Editing a nanobody against a DUF2384 domain-containing protein

The target was a DUF2384 domain-containing protein from Pseudomonadota, possibly a single domain of it.

Target sequence: MAQAQVAHSYAVVSGFVDSLQEPRTPYISPSRLSKALGVKVANLAELTGVHRNTLRNPSSERLQGRMREMIKAISAVAELTGDLQKAIYWYRNEPIADYGHRTAAELVADGEIEAVLAYIRDLENGARG

Starting nanobody, numbered sequentially along its chain: QVQLVESGGGSVQAGGSLRLSCAASGYTSSLRLMGWFRQAPGKEREGVAALITLLKIIYYADSVKGRFTVSLDNAKNTVYLQMNSLKPEDTALYYCAANTYVSRGFLSPENYLYWGQGTQVTVSA

The two are predicted to dock like this:
């Protein structure tokens, strides 16, 4: 039972990540990512912290790097919880008191992905006594 | 260490409401997962709801979705279980439980290190 549940969770996160790439390219699709997040593509500029003109070049290293950071944070919570939609909601909406009530999305847009990942690792590792 | 104390149990008629409280004390800053469990006579302990404290992500057993709500008061280190539209089959001893890390199986009792002594809820027809 626990093994099957864990395997199912990994498949959900893997399917999410795979669904975001353009066919036959190494690039993450801004349109697929925005759809998965429930936002318009134009809103990705805000979420990634790039200028709107950067969205015109989907293969831009700056845009791709920020989208990978977003996906990494969302996937980490989705793996921890087994629930992609709750992970996306948390990423976009939940204020984190320890970081001035900024959301994970705001932290990533500010270039602070490592703070977000450390926060998630703390949940996994905690004080195991 | 962490200590958990439940309160708010009692007797109500079907359709009624109760609010349970779980007050945590001790090394509470280490808590990452909190849950509500219940055990009816002759049955195994079952998960009711769970809260991942730092993410404020909540899970409910299917049997209570839409009727029960979990909330957290960080200032008081207290987790609440608001139980509405109570049914006789909700009659049980309700336990609060906690862990210092998050692992999947949030409604599984084996994933919880700390337990309260329980508070009785009785729902009459």
């Amino acid at each position: 039972m626990a093994q099957a549940q864990v395997a199912h969770s990994y498949a959900v996160v893997s399917g999410f990540v795979d669904s975001l790439q353009e066919p036959r390219t190494p690039y993450i699709s801004p349109s697929r990512l925005s759809k998965a997040l429930g936002v318009k593509v134009a809103n990705l500029a805000e979420l990634t912290g790039v200028h709107r003109n950067t969205l015109r070049n989907p293969s831009s290293e700056r845009l791709q790097g920020r989208m990978r950071e977003m996906i990494k944070a969302i996937s980490a919570v989705a793996e921890l919880t087994g629930d992609l939609q709750k992970a996306i909601y948390w990423y976009r909406n939940e204020p984190i008191a320890d970081y001035g009530h900024r959301t994970a999305a705001e932290l990533v847009a500010d270039g602070e992905i490592e703070a977000v990942l450390a926060y998630i690792r703390d949940l996994e590792n905690g004080a195991r006594g | 260490q962490v200590q958990l104390v439940e309160s708010g149990g009692g007797s109500v008629q079907a359709g009624g409401s109760l609010r349970l409280s779980c007050a945590a004390s001790g090394y509470t800053s280490s808590l990452r997962l909190m849950g509500w469990f219940r055990q009816a006579p002759g049955k195994e302990r079952e998960g009711v709801a769970a809260l991942i404290t730092l993410l404020k992500i909540i899970y409910y057993a299917d049997s209570v979705k839409g009727r029960f709500t979990v909330s957290l008061d960080n200032a008081k280190n207290t987790v609440y279980l608001q139980m509405n539209s109570l049914k006789p089959e909700d009659t049980a001893l309700y336990y609060c439980a906690a862990n210092t890390y998050v692992s999947r199986g949030f409604l599984s009792p084996e994933n919880y290190l700390y337990w309260g002594q329980g508070t009785q809820v009785t729902v009459s027809a």

Every structure and outcome here reflects a computed view of the interface, and none was measured at the bench.

The starting nanobody served as the template for four edits: Ser30 to Val, Leu55 to Ile, Val102 to Ile and Phe106 to Thr. In CDR1, Ser30 had only grazed target Ala127, while Leu55 in CDR2 had rested against target Trp90 and Leu123. In CDR3, Val102 had contacted target Leu80 and Leu123, with a backbone hydrogen bond to the latter, and Phe106 had lain against target Thr81. The predicted call on this set was that it sharply reduced binding. No reliable binding arrangement emerged, so there were no new contacts to read and no way to single out an edit. The template stayed.

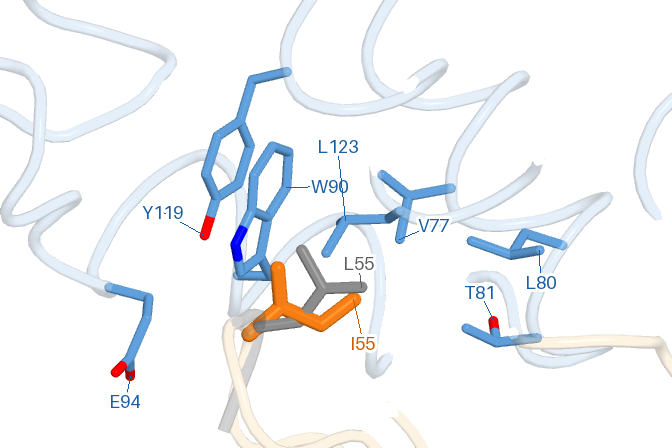
Leu55 to Ile near target Leu80, Trp90 and Leu123, with the old side chain in gray, the new one in orange and target residues in blue. These views use one predicted model apiece and draw its polar contacts as dashes; only those that persist from model to model count as bonds in the text.

The next design combined Lys56 to Arg, Ile57 to Met, Arg104 to Leu and Asn111 to Ser. Lys56 had formed a salt bridge with target Glu94, and Ile57 had leaned on target Lys86. Arg104 had hydrogen bonded to target Ser9 and lain along Leu80, Thr81 and Gly82, whereas Asn111 had no lasting contact. This variant showed essentially unchanged predicted binding and was not kept. Arg56 preserved the salt bridge, Met57 also reached target Thr81 and Trp90, Leu104 met target Gln5, Val6 and Thr81, and Ser111 stayed clear. Binder Gly105 gained a hydrogen bond to target Gln5, but those from binder Ile58 and Tyr59 disappeared. Gains and losses may have cancelled.

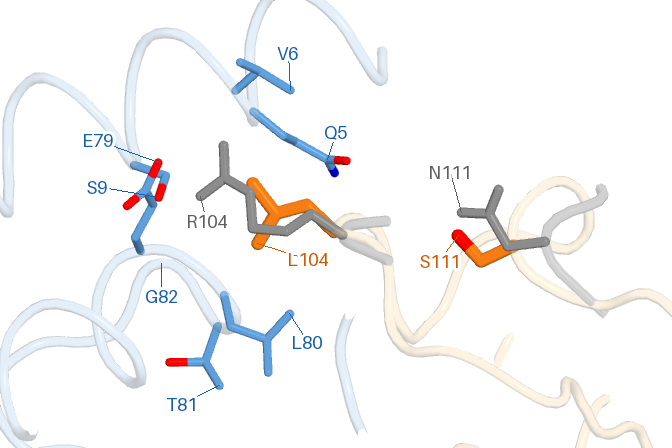
Arg104 to Leu and Asn111 to Ser, shown with target Gln5, Val6, Ser9 and Thr81.

Ser30 to Arg, Ile52 to Val, Ile58 to Leu and Tyr59 to Lys went in together. Ser30 had skimmed target Ala127, and Ile52 had brushed target Thr81 and Leu123. The backbone of Ile58 had hydrogen bonded to target Lys86, while Tyr59 had rested on that lysine and hydrogen bonded to the backbone of target Thr81. I'd call this set a heavy loser for predicted binding. The model could not place the design with any certainty. A lysine at binder position 59 might have been repelled by target Lys86, though that edit was not isolated. The template was unchanged.

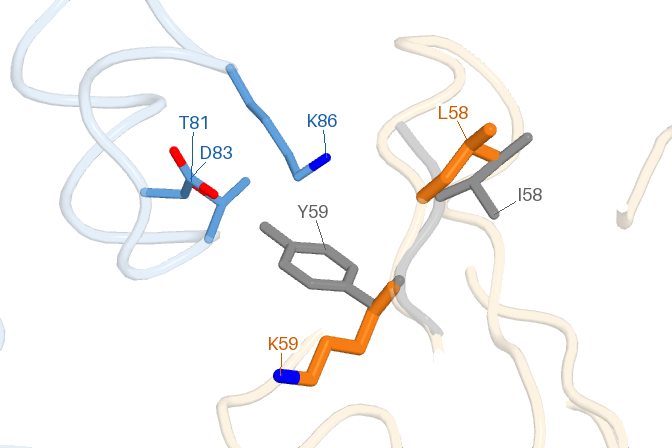
Tyr59 to Lys and Ile58 to Leu, overlaid on the template's pose beside target Thr81, Asp83 and Lys86.

Ile58 to Val was tried alone, at the CDR2 position whose backbone bonded to target Lys86. My comment on this edit was that it seemed not to matter for predicted binding. Val58 made the same hydrogen bond, presumably because a main-chain contact depended little on the side chain. Ile58 stayed in the template.

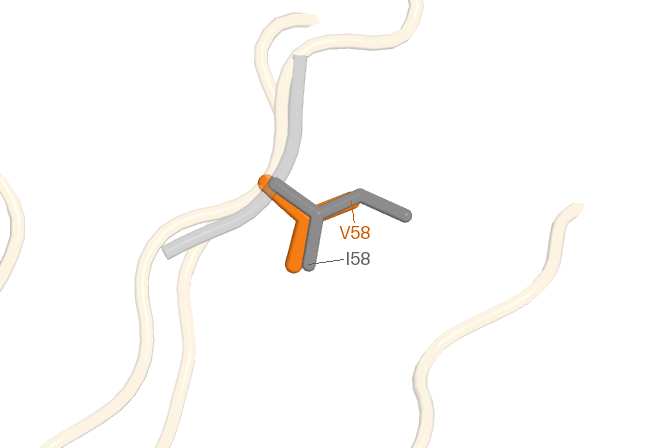
Ile58 to Val, with no target residue near enough to be drawn.

Another design carried Ser30 to Tyr, Leu54 to Ile, Arg104 to Leu and Phe106 to Leu. Ser30 had been at the fringe, by target Ala127. Leu54 had pressed against target Tyr119 and Leu123, with its backbone hydrogen bonded to Tyr119. Arg104 had spanned target Ser9 and Leu80 through Gly82, and Phe106 had covered target Thr81. These edits within the binding region were predicted to disfavor binding strongly. No trustworthy complex formed, leaving the cause open, although Leu104 had been tolerated in an earlier combination. None was carried forward.

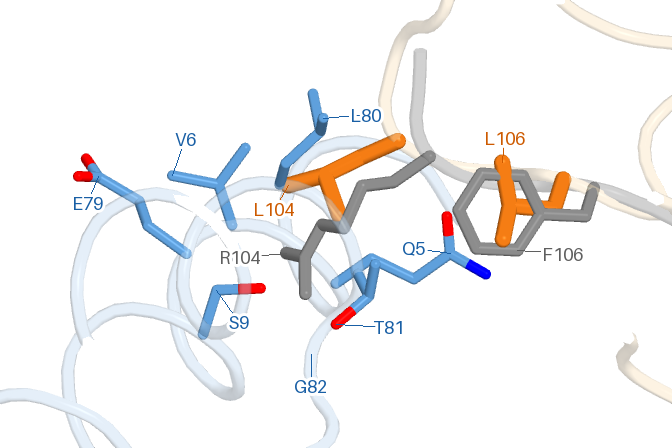
Arg104 to Leu and Phe106 to Leu near target Ser9, Leu80, Thr81 and Gly82.

Ile52 to Val came next, by itself, shortening a CDR2 side chain that had lightly touched target Thr81 and Leu123. Under this edit, the interface was predicted to become weaker. Val52 still brushed Leu123 but no longer reached Thr81. Such faint contacts explained little, though the missing carbon may have helped fill the interface or support the loop. The template kept Ile52.

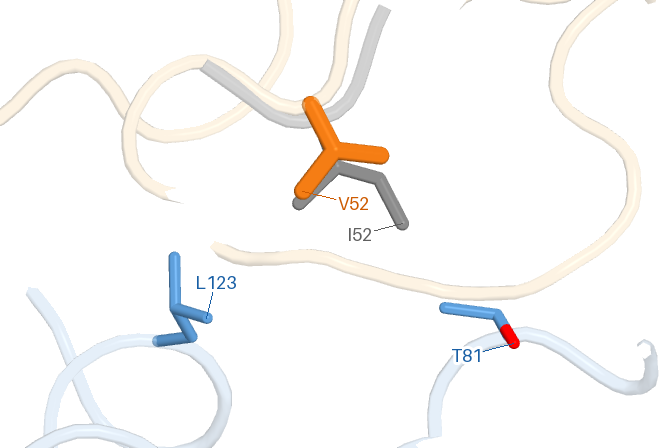
Ile52 to Val beside target Thr81 and Leu123.

I then looked at Leu55 to Thr, where the leucine had sat against target Trp90 and Leu123. The predicted call was a large reduction in binding, and the design found no dependable position on the target. Threonine is shorter, polar and branched next to the backbone, so it probably suited this hydrophobic patch poorly. It was set aside.

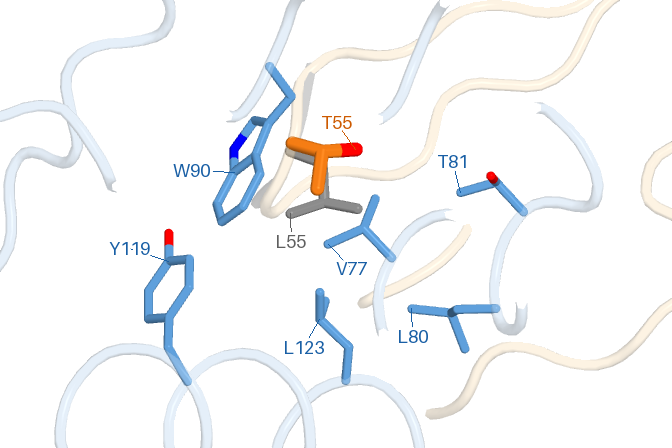
Leu55 to Thr, overlaid on the template's pose near target Val77, Leu80, Trp90 and Leu123.

Leu55 to Ile, on its own, put an isomer in place of the same leucine against target Trp90 and Leu123. This variant showed poorer predicted binding. Ile55 still touched both residues, but binder Arg104 lost its contact with target Gly82. Since isoleucine is similarly hydrophobic, the likely problem was shape: like threonine, it branches at the beta carbon. This edit may have contributed to the first design's much larger drop. Leu55 remained.

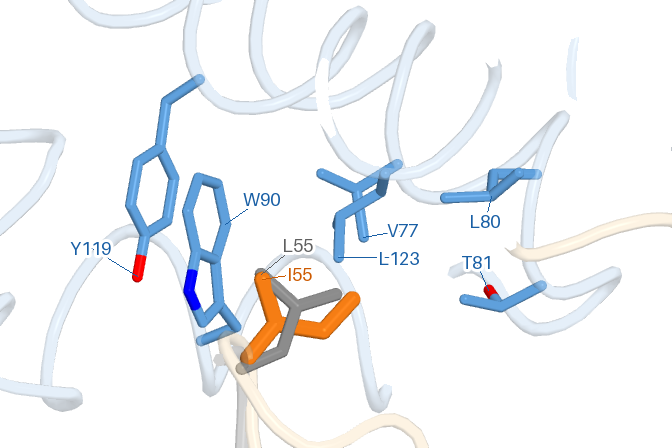
Leu55 to Ile among target Val77, Leu80, Trp90 and Leu123.

The following design joined Met34 to Leu, Leu54 to Lys, Ile57 to Met and Arg104 to Pro. Met34 in CDR1 had made no persistent contact. Leu54 had lain against target Tyr119 and Leu123, Ile57 against target Lys86, and Arg104 across target Ser9 and Leu80 through Gly82. I'd call this combination a winner for predicted binding, and it became the template.

Lys54 kept the leucine's contacts, including the backbone hydrogen bond, and added salt bridges to target Asp98 and Asp122. Its hydrocarbon stem could plausibly stand in for leucine while its charged tip reached the acids. Met57 extended to target Thr81 and Trp90, Pro104 settled against target Gln5 and Val6, and Leu34 stayed out of contact. Binder Tyr59 lost its hydrogen bond to target Thr81. The new charge pairing was an attractive explanation, but no edit could be credited individually.

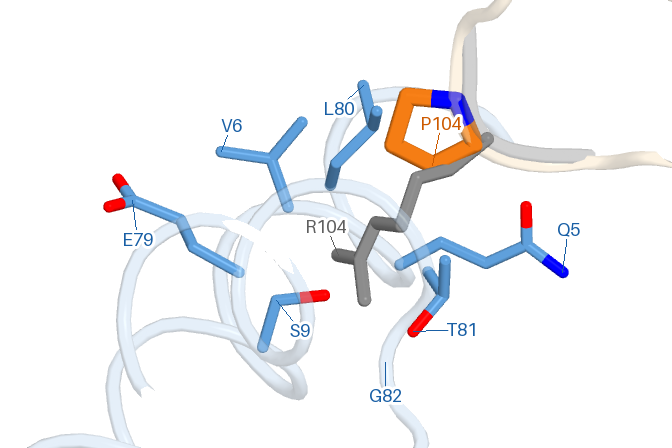
Arg104 to Pro near target Gln5, Val6, Ser9 and Leu80.

Tyr101 to Lys changed a CDR3 residue that had skirted the target stretch from Leu123 to Gly126. The comment here was that the edit seemed to make no difference to predicted binding. Lys101 grazed the same stretch and formed no salt bridge with target Glu124, suggesting that the position was too peripheral to gain from the charge. The template kept Tyr101.

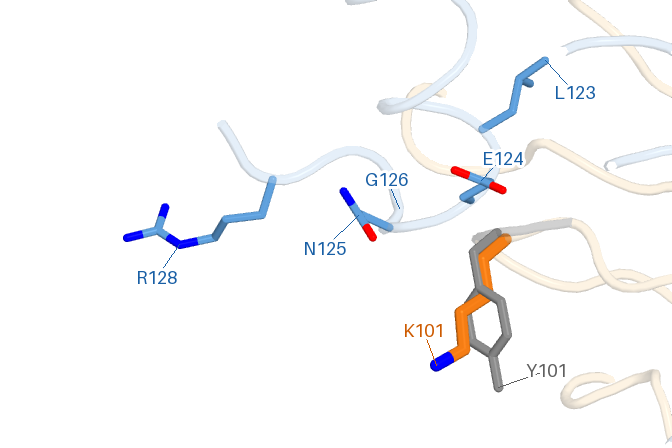
Tyr101 to Lys alongside target Leu123 through Gly126 and Arg128.

Phe106 to Gln replaced the CDR3 ring that had rested on target Thr81. This edit within the binding region was predicted to favor binding. Gln106 hydrogen bonded to the backbone of Thr81, and binder Pro104 picked up contact with target Leu80. An amide probably suited that available backbone group better than a ring unable to make such a bond. Threonine and leucine here had appeared only in combinations, so they offered no clean comparison. Gln106 joined the template.

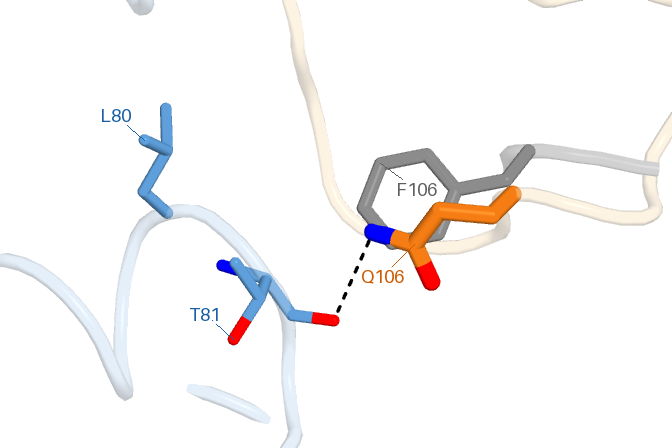
Phe106 to Gln beside target Leu80 and Thr81.

Ile58 to Glu placed an acid at the position whose backbone bonded to target Lys86. Under this edit, the modelled interface became neither stronger nor weaker. The backbone bond persisted, and no salt bridge appeared. As with valine, the side chain seemed to lie too far from the target to count. The edit was not adopted.

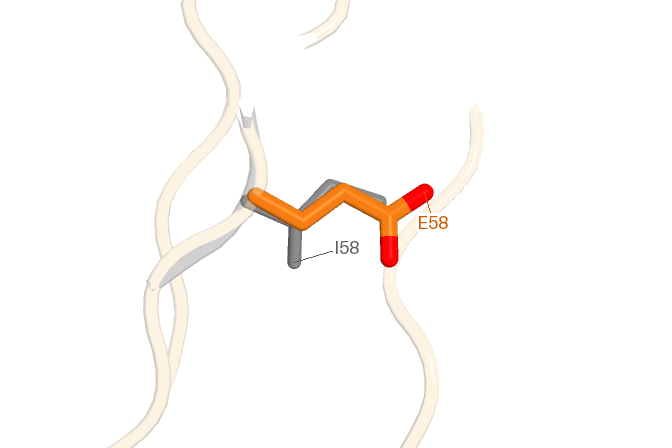
Ile58 to Glu, with no target residue within drawing range.

I next looked at Pro104 to Ala, where the proline had nestled against target Gln5, Val6, Ser9 and Leu80. The predicted call was that it did little to binding. Ala104 gave up that packing but made a backbone hydrogen bond with target Leu80. Unlike proline, alanine has a backbone NH to donate, which may have offset the lost surface. Pro104 stayed.

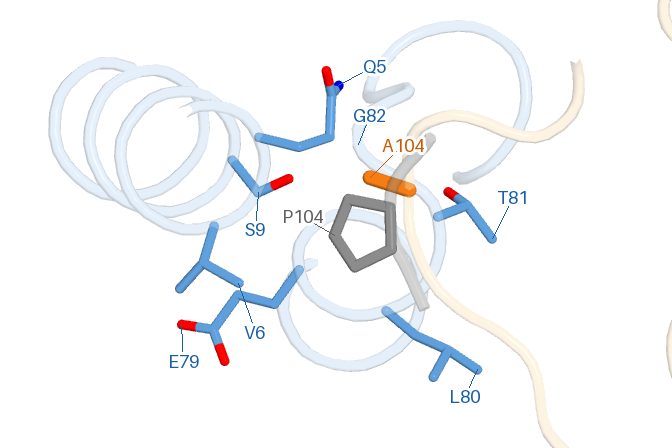
Pro104 to Ala near target Gln5, Val6, Ser9 and Leu80.

Lys56 to Arg, Met57 to Ile, Val102 to Ala and Pro104 to Leu made up the next design. Lys56 had paired with target Glu94, and Met57 had touched target Thr81, Lys86 and Trp90. Val102 had packed against target Leu80 and Leu123, and Pro104 against target Gln5, Val6, Ser9 and Leu80. This variant showed poorer predicted binding, so the template stood.

Arg56 still touched Glu94 but without the salt bridge, Ile57 reached only Lys86, and Ala102 retained just the backbone bond to Leu123. Leu104 met target Gln5, Ser9 and Thr81. Binder Ile52 moved closer to target Leu123, and binder Tyr59 regained its bond to target Thr81. The lost hydrophobic packing and charge pair probably outweighed those gains, though their shares could not be separated.

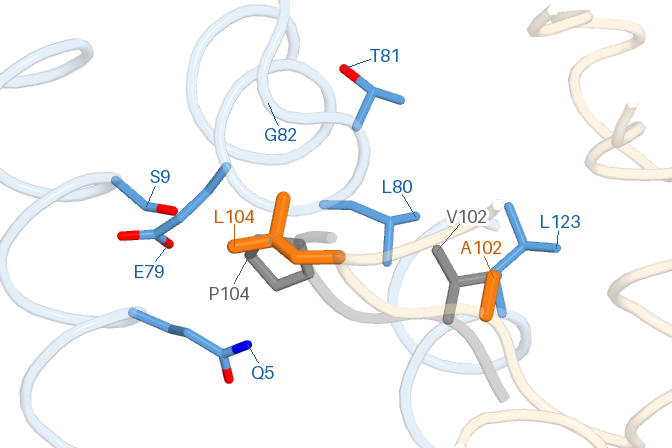
Pro104 to Leu and Val102 to Ala near target Gln5, Ser9, Leu80, Thr81 and Leu123.

Lys54 to Arg was then combined with Ile58 to Glu, Tyr101 to Lys and Pro104 to Ala. In this template, Lys54 had contacted target Tyr119 and Leu123 and paired with Asp122, and Ile58 had bonded to target Lys86. Tyr101 had rested on target Arg128, and Pro104 on target Gln5, Val6, Ser9 and Leu80. I'd call the set neutral for predicted binding. Arg54 kept the lysine's contacts and also bridged to target Asp98. Glu58 held the backbone bond, Lys101 touched target Asn125, and Ala104 again bonded to target Leu80. The other three edits had each been neutral alone, so arginine was probably a comparable substitute for lysine. None was kept.

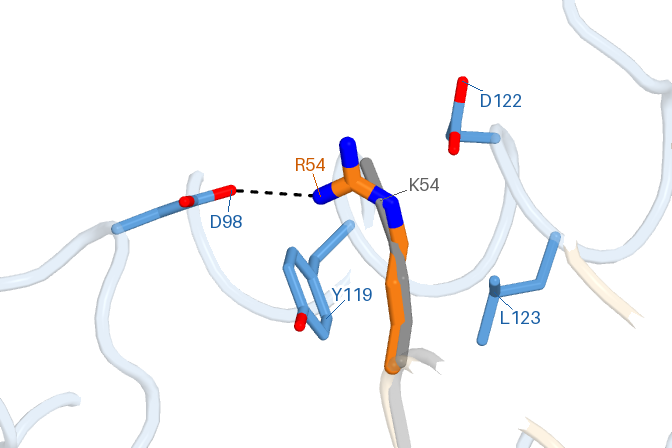
Lys54 to Arg among target Asp98, Tyr119, Asp122 and Leu123.

Thr53 to Pro altered a CDR2 residue that had made no lasting contact with the target. The comment attached to this edit was that it seemed to help predicted binding. Pro53 did not contact the target either, and the only gain was binder Pro104 reaching target Gly82. The contacts did not really explain the result, but proline may have steadied the loop carrying binder residues 54 to 57. The edit was kept.

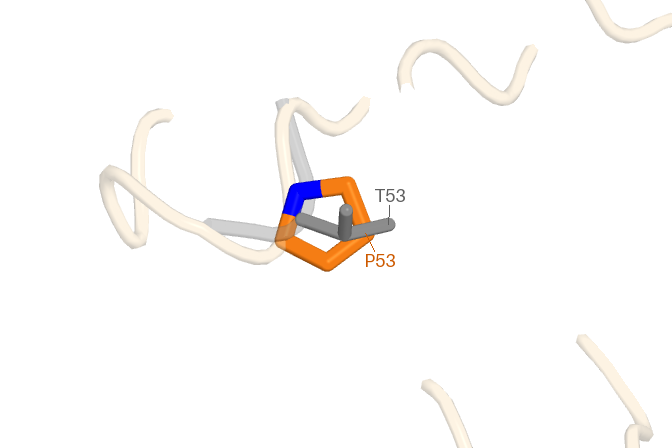
Thr53 to Pro, with no target residue close enough to appear.

That design was the best overall, with a confidently modelled interface and far better predicted binding than the start. It carried Met34 to Leu, Thr53 to Pro, Leu54 to Lys, Ile57 to Met, Arg104 to Pro and Phe106 to Gln.

Final sequence: QVQLVESGGGSVQAGGSLRLSCAASGYTSSLRLLGWFRQAPGKEREGVAALIPKLKMIYYADSVKGRFTVSLDNAKNTVYLQMNSLKPEDTALYYCAANTYVSPGQLSPENYLYWGQGTQVTVSA

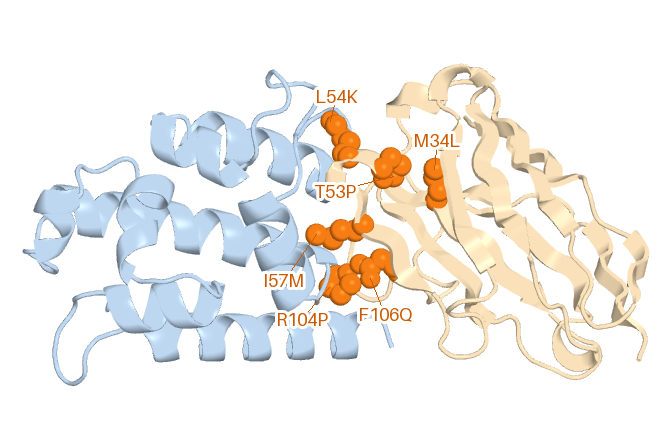
The whole final complex, with the target in pale blue, the binder in pale orange and the side chains that differ from the start as orange spheres.

For this target, the predictions favored a hydrophobic center with polar contacts around it. Binder Leu55 against target Trp90 and Leu123 had the clearest requirement, as both beta-branched replacements lowered predicted binding. Val102 covered target Leu80 and Leu123, and Met57 reached across target Thr81, Lys86 and Trp90, although neither was edited alone. Binder Arg32 and a long basic side chain at position 54 complemented target Asp122, while Lys56 paired with target Glu94.

The predictions also favored glutamine at binder position 106, to bond with the backbone of target Thr81, and proline at 53, possibly for loop shape. Proline or alanine served at 104, and positions 58 and 101 tolerated the single edits tried, including charged ones. They argued against replacing Leu55 with Ile or Thr, against shortening Ile52 and, less certainly, against giving up the packing at positions 57 and 102 together with the salt bridge at 56.